Designing a minibinder against a Brachybacterium Tat signal protein

The target was a Tat pathway signal sequence domain protein from Brachybacterium. Its site combined several strands, a short helical stretch and a proline-rich loop.

Target sequence: MSSTARSVTTRRSMMKGMAWAAPAMTMAVAAPALAASPPIDPPPVMAVLNTNASCKVTGGIHKYRLVFTFTNSGSDAMVKMSSVSVTPNSGSPVTFPVSDEAPFSLPAGGEEVVTYESDKAGNMANGTAVATFEYKDATGVVQAVTQEFAVPSLPPCKN

Starting binder, 63 residues long: SDEERRLRMGLRVLRRLRRAGDRIAYRNQARIKAPYARRLRREYPDDPRLQAVVDEFLAELAS

Computed backbone of the complex, before any changes:
Amino acid sequence: MSSTARSVTTRRSMMKGMAWAAPAMTMAVAAPALAASPPIDPPPVMAVLNTNASCKVTGGIHKYRLVFTFTNSGSDAMVKMSSVSVTPNSGSPVTFPVSDEAPFSLPAGGEEVVTYESDKAGNMANGTAVATFEYKDATGVVQAVTQEFAVPSLPPCKN
Amino acid sequence: SDEERRLRMGLRVLRRLRRAGDRIAYRNQARIKAPYARRLRREYPDDPRLQAVVDEFLAELAS
């Protein structure tokens, strides 16, 4: 007789398909432009790319492994990572298969550490990461946030 | 206030990144949050609790 832990996985498909609507508004968090554009205030839910905790998967299929901390200075929220890519300084963008990631809870004042691995990457050079995530609080209005992160030359993962 | 909480969260993150020696992560966060702190200094001069947090935040960035 084998354990039936396998039956638990079906609930996630239903929640993924029904839990999230398209964002009502999109905002980008960016450094101030040189021109007259006013800066956009940081949203209550933000991502931090922990570059010291991030690494390059080697020894087989080469991938970026990026560690993010999501922080919430606002009300209780649900958060969904919608896209991540890294553009090496010389090379084509590398995407991350995050579109099927389930939303996660991020309470007021809370933090959540999440790790994502890219699709196959070439030399995994330093470059720029762009992440888009969505959040909503009890109002149910979905906000989209796009952040850019400098990605240094990452160390090999310690496995 | 929402502003105070947002700055305190940002300050906690920046200090953690500095202690970890994650200079790139620190710079990524500081670039976004410094203009916000400076705007709060200008726009809420009569909120001493917020101004104390703004001063602490700007002092962190200057260190």
């Amino acid at each position: 007789m084998s354990s039936t832990a396998r039956s638990v996985t079906t609930r996630r498909s239903m929640m993924k398909g029904m839990a999230w609507a398209a964002p009502a508004m999109t905002m980008a968090v960016a450094a101030p432009a040189l021109a007259a554009s006013p800066p956009i205030d940081p949203p209550p839910v933000m991502a931090v790319l922990n570059t010291n905790a991030s690494c390059k998967v080697t020894g087989g299929i080469h991938k970026y492994r990026l560690v993010f901390t999501f922080t919430n200075s606002g009300s209780d929220a649900m958060v969904k990572m919608s896209s991540v890519s890294v553009t090496p300084n010389s090379g084509s963008p590398v995407t991350f298969p995050v579109s099927d990631e389930a939303p996660f809870s991020l309470p007021a004042g809370g933090e959540e550490v999440v790790t994502y691995e890219s699709d196959k990457a070439g030399n995994m050079a330093n470059g720029t990461a762009v992440a888009t995530f969505e959040y909503k609080d009890a109002t149910g209005v979905v906000q989209a946030v796009t952040q850019e992160f400098a990605v240094p030359s990452l160390p090999p993962c310690k496995n | 206030s929402d502003e105070e909480r947002r700055l305190r969260m940002g300050l906690r993150v920046l200090r953690r990144l500095r202690r970890a020696g994650d200079r790139i992560a620190y710079r990524n966060q500081a670039r976004i949050k410094a203009p916000y702190a400076r705007r709060l200094r200008r726009e809420y001069p009569d909120d001493p609790r917020l101004q104390a947090v703004v001063d602490e935040f700007l002092a962190e960035l200057a260190s």

All structures and binding changes described here were computed from predicted interfaces, not measured.

On the binder's first helix, Arg12 and Arg16 formed salt bridges with target Glu111, while Val13 and Leu17 covered target Val48. In the following loop, Asp22 hydrogen-bonded to target Thr51 and Asn52. The second helix ran from target Ala150 across to Pro42 and Asp41. Each candidate made replacements in the best binder so far, called the baseline.

The first candidate, with alanine in place of Arg5 and glycine in place of Arg31, outperformed the starting design in silico. Both arginines had only grazed the target, so little contact was sacrificed, and binder Arg6 gained packing against target Pro42. Neither replacement could be credited alone, and both entered the baseline.

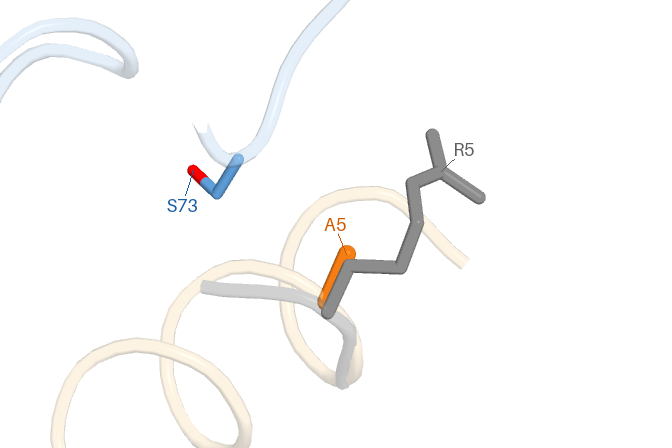
Alanine (orange) in place of Arg5 (gray), beside target Ser73 (blue). These views use one predicted model apiece and draw its polar contacts as dashes; the text goes by what most predictions agree on, which may be fewer bonds.

Valine in place of Gly21 and histidine in place of Ile24 ranked far worse. No reliable binding arrangement emerged, leaving the new contacts unknown. Ile24 had rested against target Thr51, Ala150 and Pro152. Histidine may have fitted that patch poorly, or valine may have strained a loop that needed glycine's flexibility.

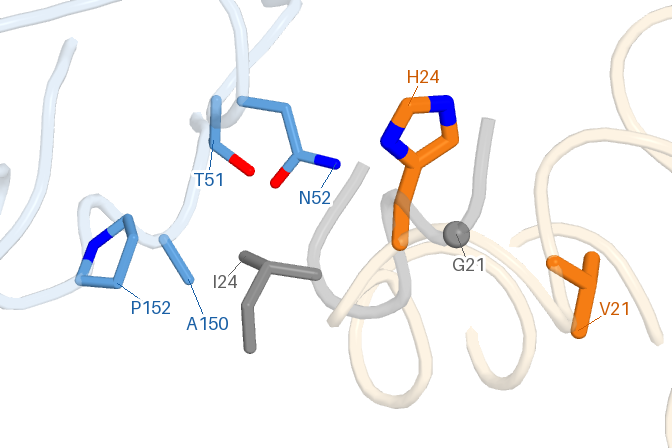
Valine and histidine in place of Gly21 and Ile24, overlaid on the baseline pose with target Thr51, Asn52, Ala150 and Pro152.

With lysine in place of Arg12 and tyrosine in place of Leu17, the predicted effect was strongly negative. The binder's placement became uncertain. Arg12 had engaged both target Glu111 and the Gly109 backbone, which lysine might struggle to bridge, and tyrosine may have crowded target Val48 where leucine had fitted.

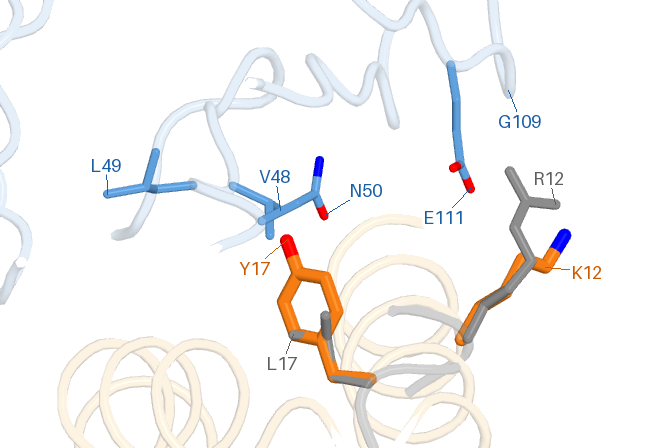
Lysine and tyrosine in place of Arg12 and Leu17, overlaid on the baseline pose with target Val48, Gly109 and Glu111.

Histidine in place of Arg12 with threonine in place of Asp22 scored far below the baseline. Without a trustworthy complex, the cause could only be inferred: short, mostly neutral histidine would be unlikely to keep the salt bridge, and threonine lacked the carboxylate that had bonded to target Thr51 and Asn52.

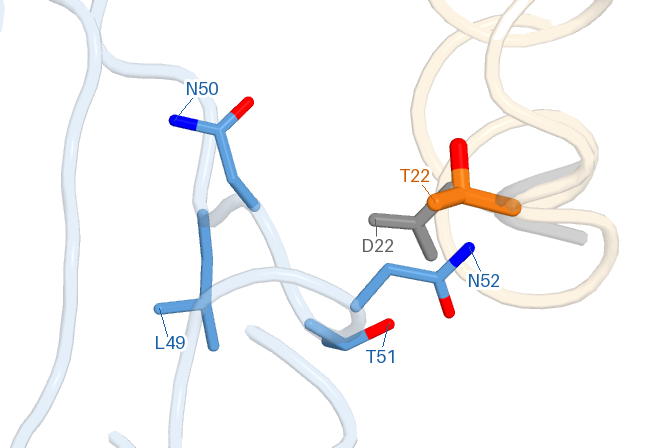
Threonine in place of Asp22, overlaid on the baseline pose near target Thr51 and Asn52.

Leucine in place of Ala25 and phenylalanine in place of Tyr36 made the modelled interaction much weaker. The binder could not be positioned reliably. Ala25 had sat just against target Leu49 and Thr51, perhaps with no room for leucine. Phenylalanine retained the ring that had met target Asp41 and Pro42, although losing the hydroxyl could also have mattered.

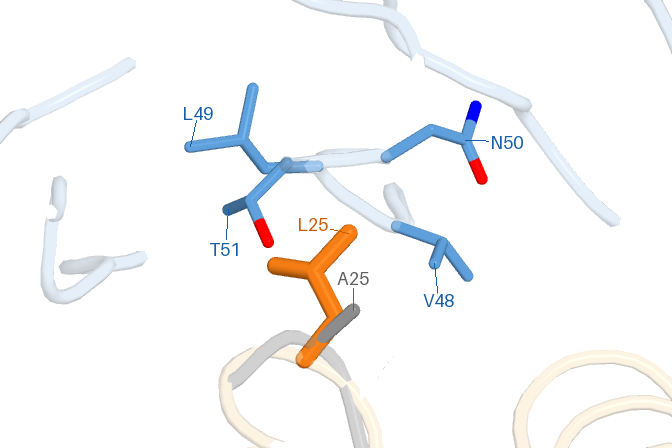
Leucine in place of Ala25, overlaid on the baseline pose near target Val48 through Thr51.

A candidate with phenylalanine in place of Ala20 and isoleucine in place of Arg39 greatly underperformed in silico. Ala20's backbone had bonded to target Asn52, and Arg39 had paired with target Asp41. Isoleucine could not supply that charge, but the predicted complex was too uncertain to explain the decline.

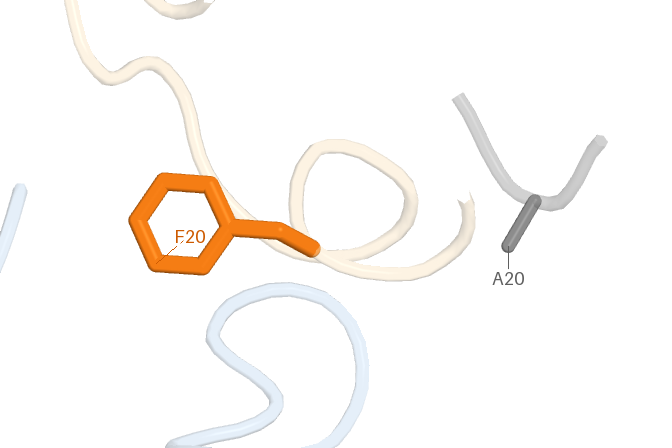
Phenylalanine in place of Ala20, overlaid on the baseline pose.

Valine in place of Lys33 and histidine in place of Arg39 ranked about level with the baseline, which was retained. Valine only brushed target Met46, where lysine had packed, and histidine traded the salt bridge for contact with target Ile40. The bridge to target Asp41 therefore appeared dispensable.

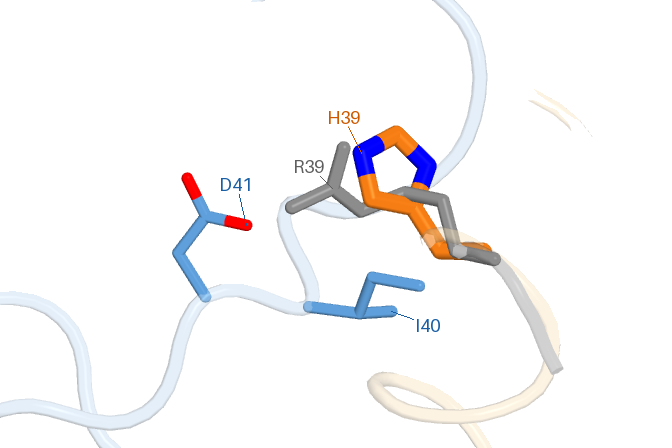
Histidine in place of Arg39, with target Ile40 and Asp41.

For valine in place of Ile24 and phenylalanine in place of Lys33, the predicted effect was positive. Valine kept isoleucine's partners, while phenylalanine reached target Pro42 as well as Met46, a nonpolar surface plausibly suited to a ring. Binder Arg6 gained a hydrogen bond to target Ser73, and binder Gln29 lost its bond to target Ala47. Both replacements were carried forward, their separate contributions unresolved.

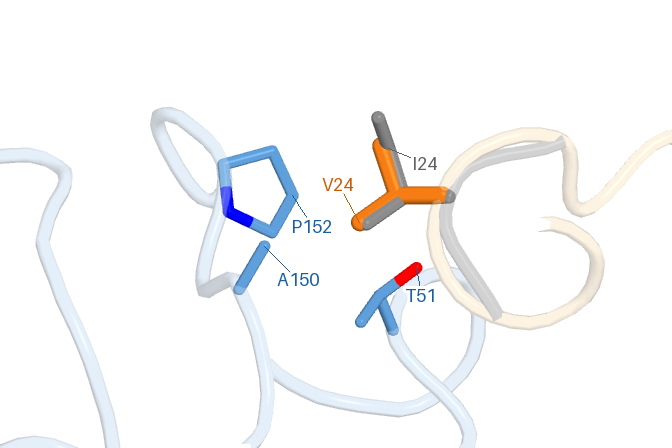
Valine in place of Ile24, with target Thr51, Ala150 and Pro152.

Methionine in place of Ala5 and glutamine in place of Tyr36 scored below this new baseline. Methionine, like alanine, hardly reached target Ser73. Glutamine kept contact with target Pro42 but not Asp41, suggesting that a broad ring covered this loop better. Binder Arg6 also lost contact with target Pro44 and its bond to Ser73.

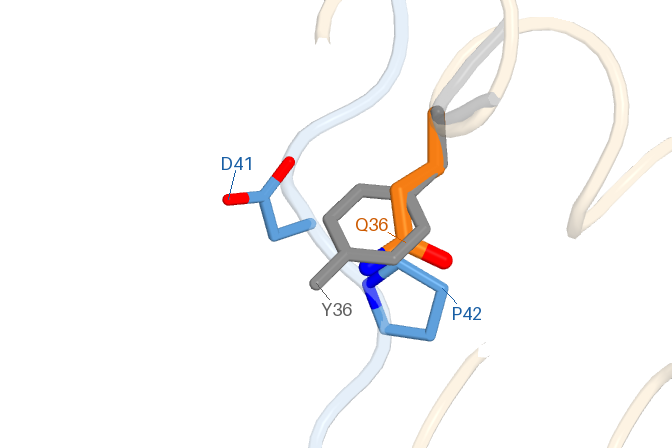
Glutamine in place of Tyr36, with target Asp41 and Pro42.

Threonine in place of Asp22 and methionine in place of Tyr36 ranked far worse. Methionine preserved tyrosine's partners, but threonine merely leaned on target Asn52, losing aspartate's hydrogen bonds. That made the loop the likelier cause, since a carboxylate is well suited to accepting bonds from neighbouring backbone amides.

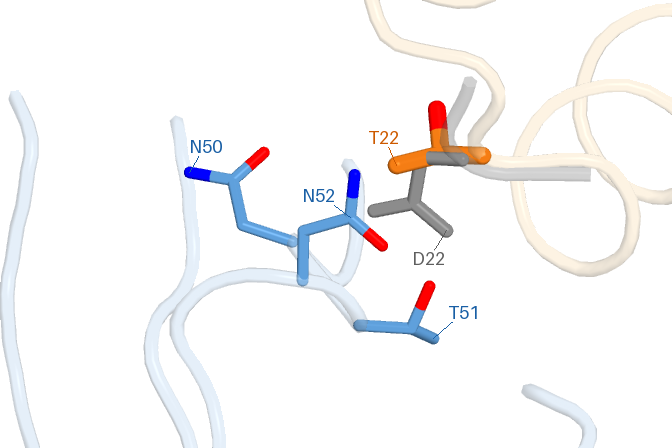
Threonine in place of Asp22, with target Asn50, Thr51 and Asn52.

With threonine in place of Ala5 and glutamate in place of Asn28, the predicted effect was about neutral, and neither was kept. Threonine settled against target Ser73. Glutamate reproduced asparagine's packing against target Phe149 and Ala150 and its bond to the Ala150 backbone, which may explain why the charge was tolerated.

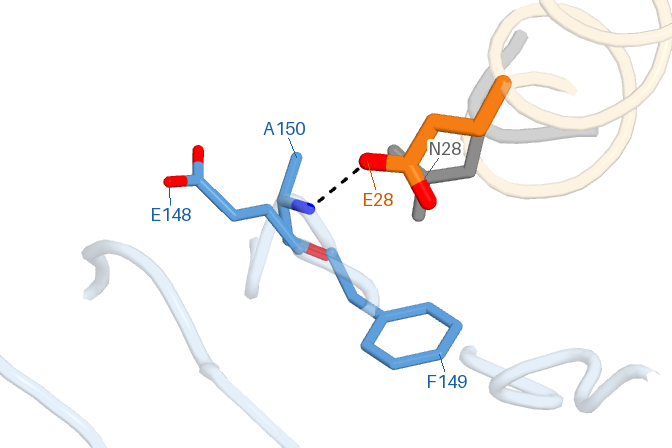
Glutamate in place of Asn28, with target Glu148, Phe149 and Ala150.

Glutamine in place of Ala20 and tryptophan in place of Tyr36 left the modelled interaction about as strong, so the baseline stood. Glutamine kept the backbone bond to target Asn52. Tryptophan preserved the ring's packing and added a hydrogen bond to target Asp41, perhaps offset by binder Arg6 loosening its contacts with target Pro42 and Ser73.

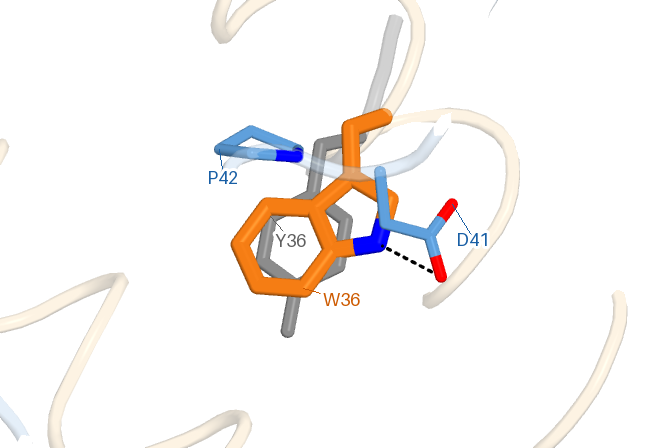
Tryptophan in place of Tyr36, with target Asp41 and Pro42.

Serine in place of Val24 and tyrosine in place of Phe33 scored about the same and were not adopted. Serine lost contact with target Ala150, and tyrosine with target Met46, while binder Asn28 shifted its bond to the target's Glu148 backbone. The contacts did not explain why reduced packing cost so little.

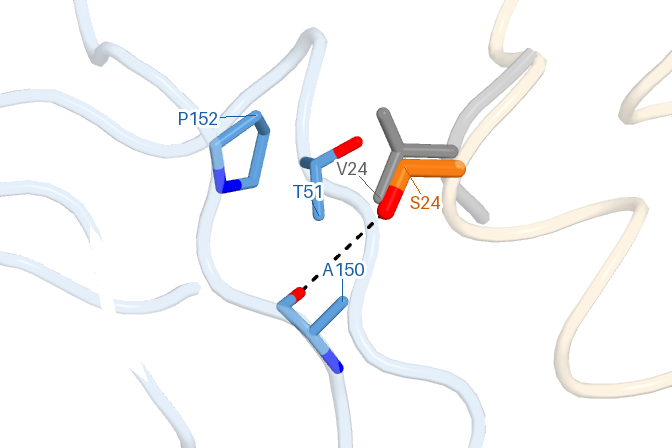
Serine in place of Val24, with target Thr51, Ala150 and Pro152.

Proline in place of Ala20 and phenylalanine in place of Gln29 underperformed sharply in silico. Phenylalanine still met target Val48, but the backbone bond from position 20 to target Asn52 vanished. Rigid proline may have distorted the end of the helix, though the added bulk at position 29 could have contributed.

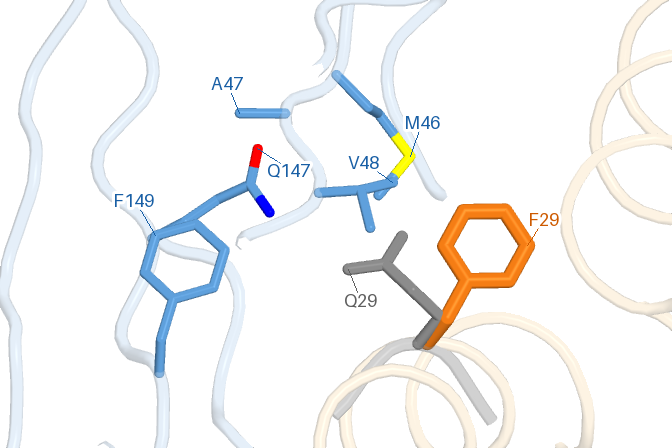
Phenylalanine in place of Gln29, with target Met46, Val48 and Phe149.

With tyrosine in place of Met9 and histidine in place of Asp22, the modelled interaction became far weaker. Tyrosine kept methionine's partners and bonded to the target's Gly110 backbone, but binder Arg12 lost its links to target Gly109 and Glu111. Histidine bonded to target Asn52 without reproducing aspartate's backbone bonds. Either disruption could have been responsible.

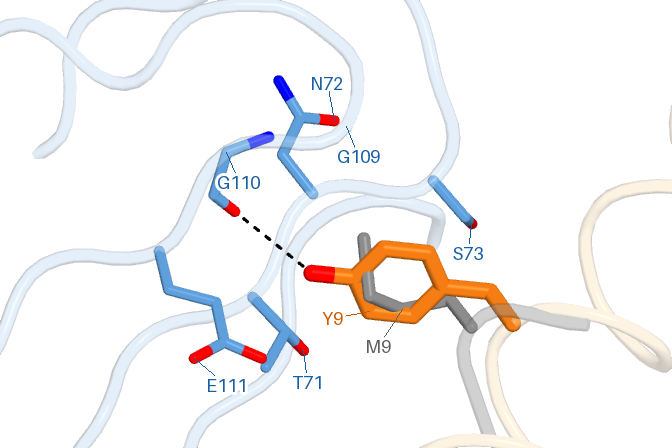
Tyrosine in place of Met9, with target Thr71 through Ser73 and Gly109 through Glu111.

Glutamine in place of Arg6 and lysine in place of Asn28 ranked worse. Glutamine still hydrogen-bonded to the target's proline-rich loop but gave up arginine's packing along Pro43 and Pro44. Lysine left target Phe149 and Ala150 for the Glu148 backbone. A similar shift had been tolerated earlier, tentatively implicating the loss of Arg6.

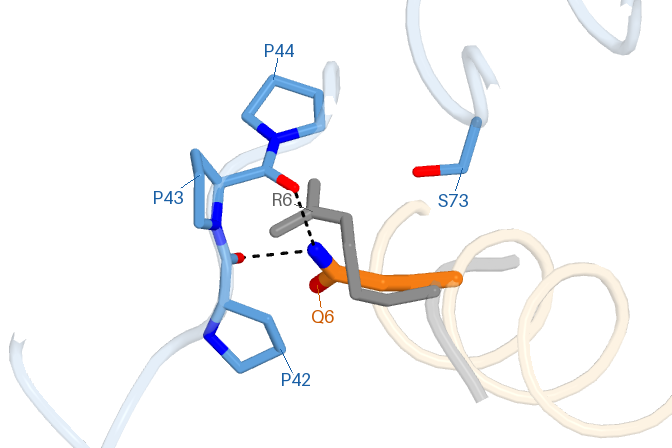
Glutamine in place of Arg6, with target Pro42, Pro43, Pro44 and Ser73.

Alanine in place of Leu17 and histidine in place of Phe33 roughly matched the baseline in silico and were not kept. Alanine no longer reached target Val48, and histidine met target Pro42 but not Met46. New contacts may have compensated, between binder Met9 and target Asn72 and between binder Gln29 and target Ala47.

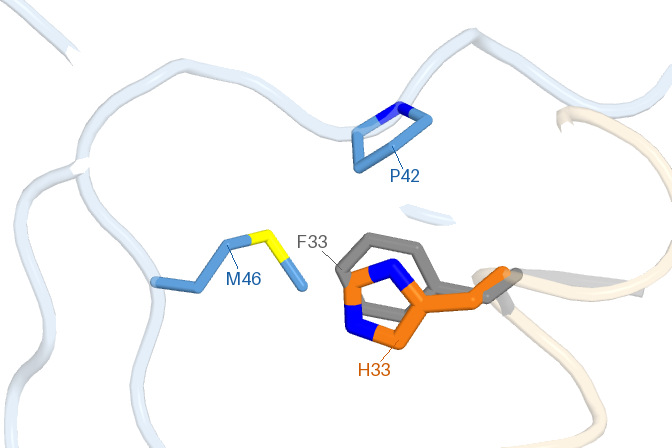
Histidine in place of Phe33, with target Pro42 and Met46.

The best design overall carried alanine in place of Arg5, valine in place of Ile24, glycine in place of Arg31 and phenylalanine in place of Lys33. It ranked far better than the start, with a confidently predicted interface.

Final sequence: SDEEARLRMGLRVLRRLRRAGDRVAYRNQAGIFAPYARRLRREYPDDPRLQAVVDEFLAELAS

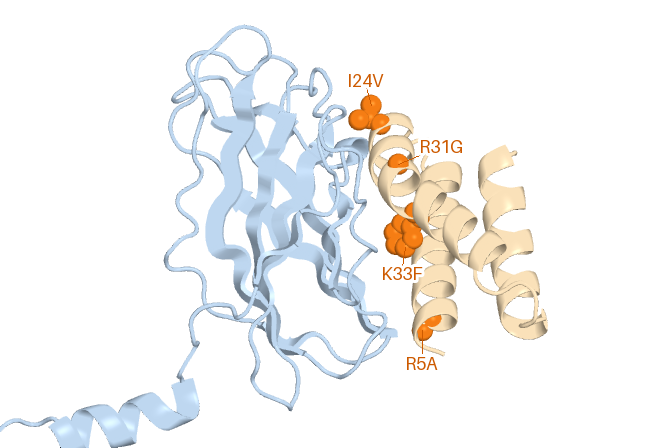
The final complex, with the target pale blue, the binder pale orange and side chains differing from the start as orange spheres.

Against this target, the predictions favor polar anchors flanked by closely fitted nonpolar surfaces. The clearest anchors were binder Asp22, bonded to target Thr51 and Asn52, and binder Arg12, paired with target Glu111 alongside binder Arg16. Every candidate replacing Asp22 or Arg12 ranked far worse, though always with another replacement present. The predictions also favor a long arginine at binder position 6 along the target's prolines.

For packing, they favor a compact side chain at binder position 24 near target Pro152, phenylalanine at 33 across target Pro42 and Met46, and tyrosine or tryptophan at 36 over target Asp41 and Pro42. Asparagine or glutamate suited binder position 28, and the charge at 39 seemed optional. With less certainty, because replacements came in pairs, they argue against large rings at binder positions 17, 20 and 29, histidine at 24, proline at 20, and extra bulk at 21 or 25.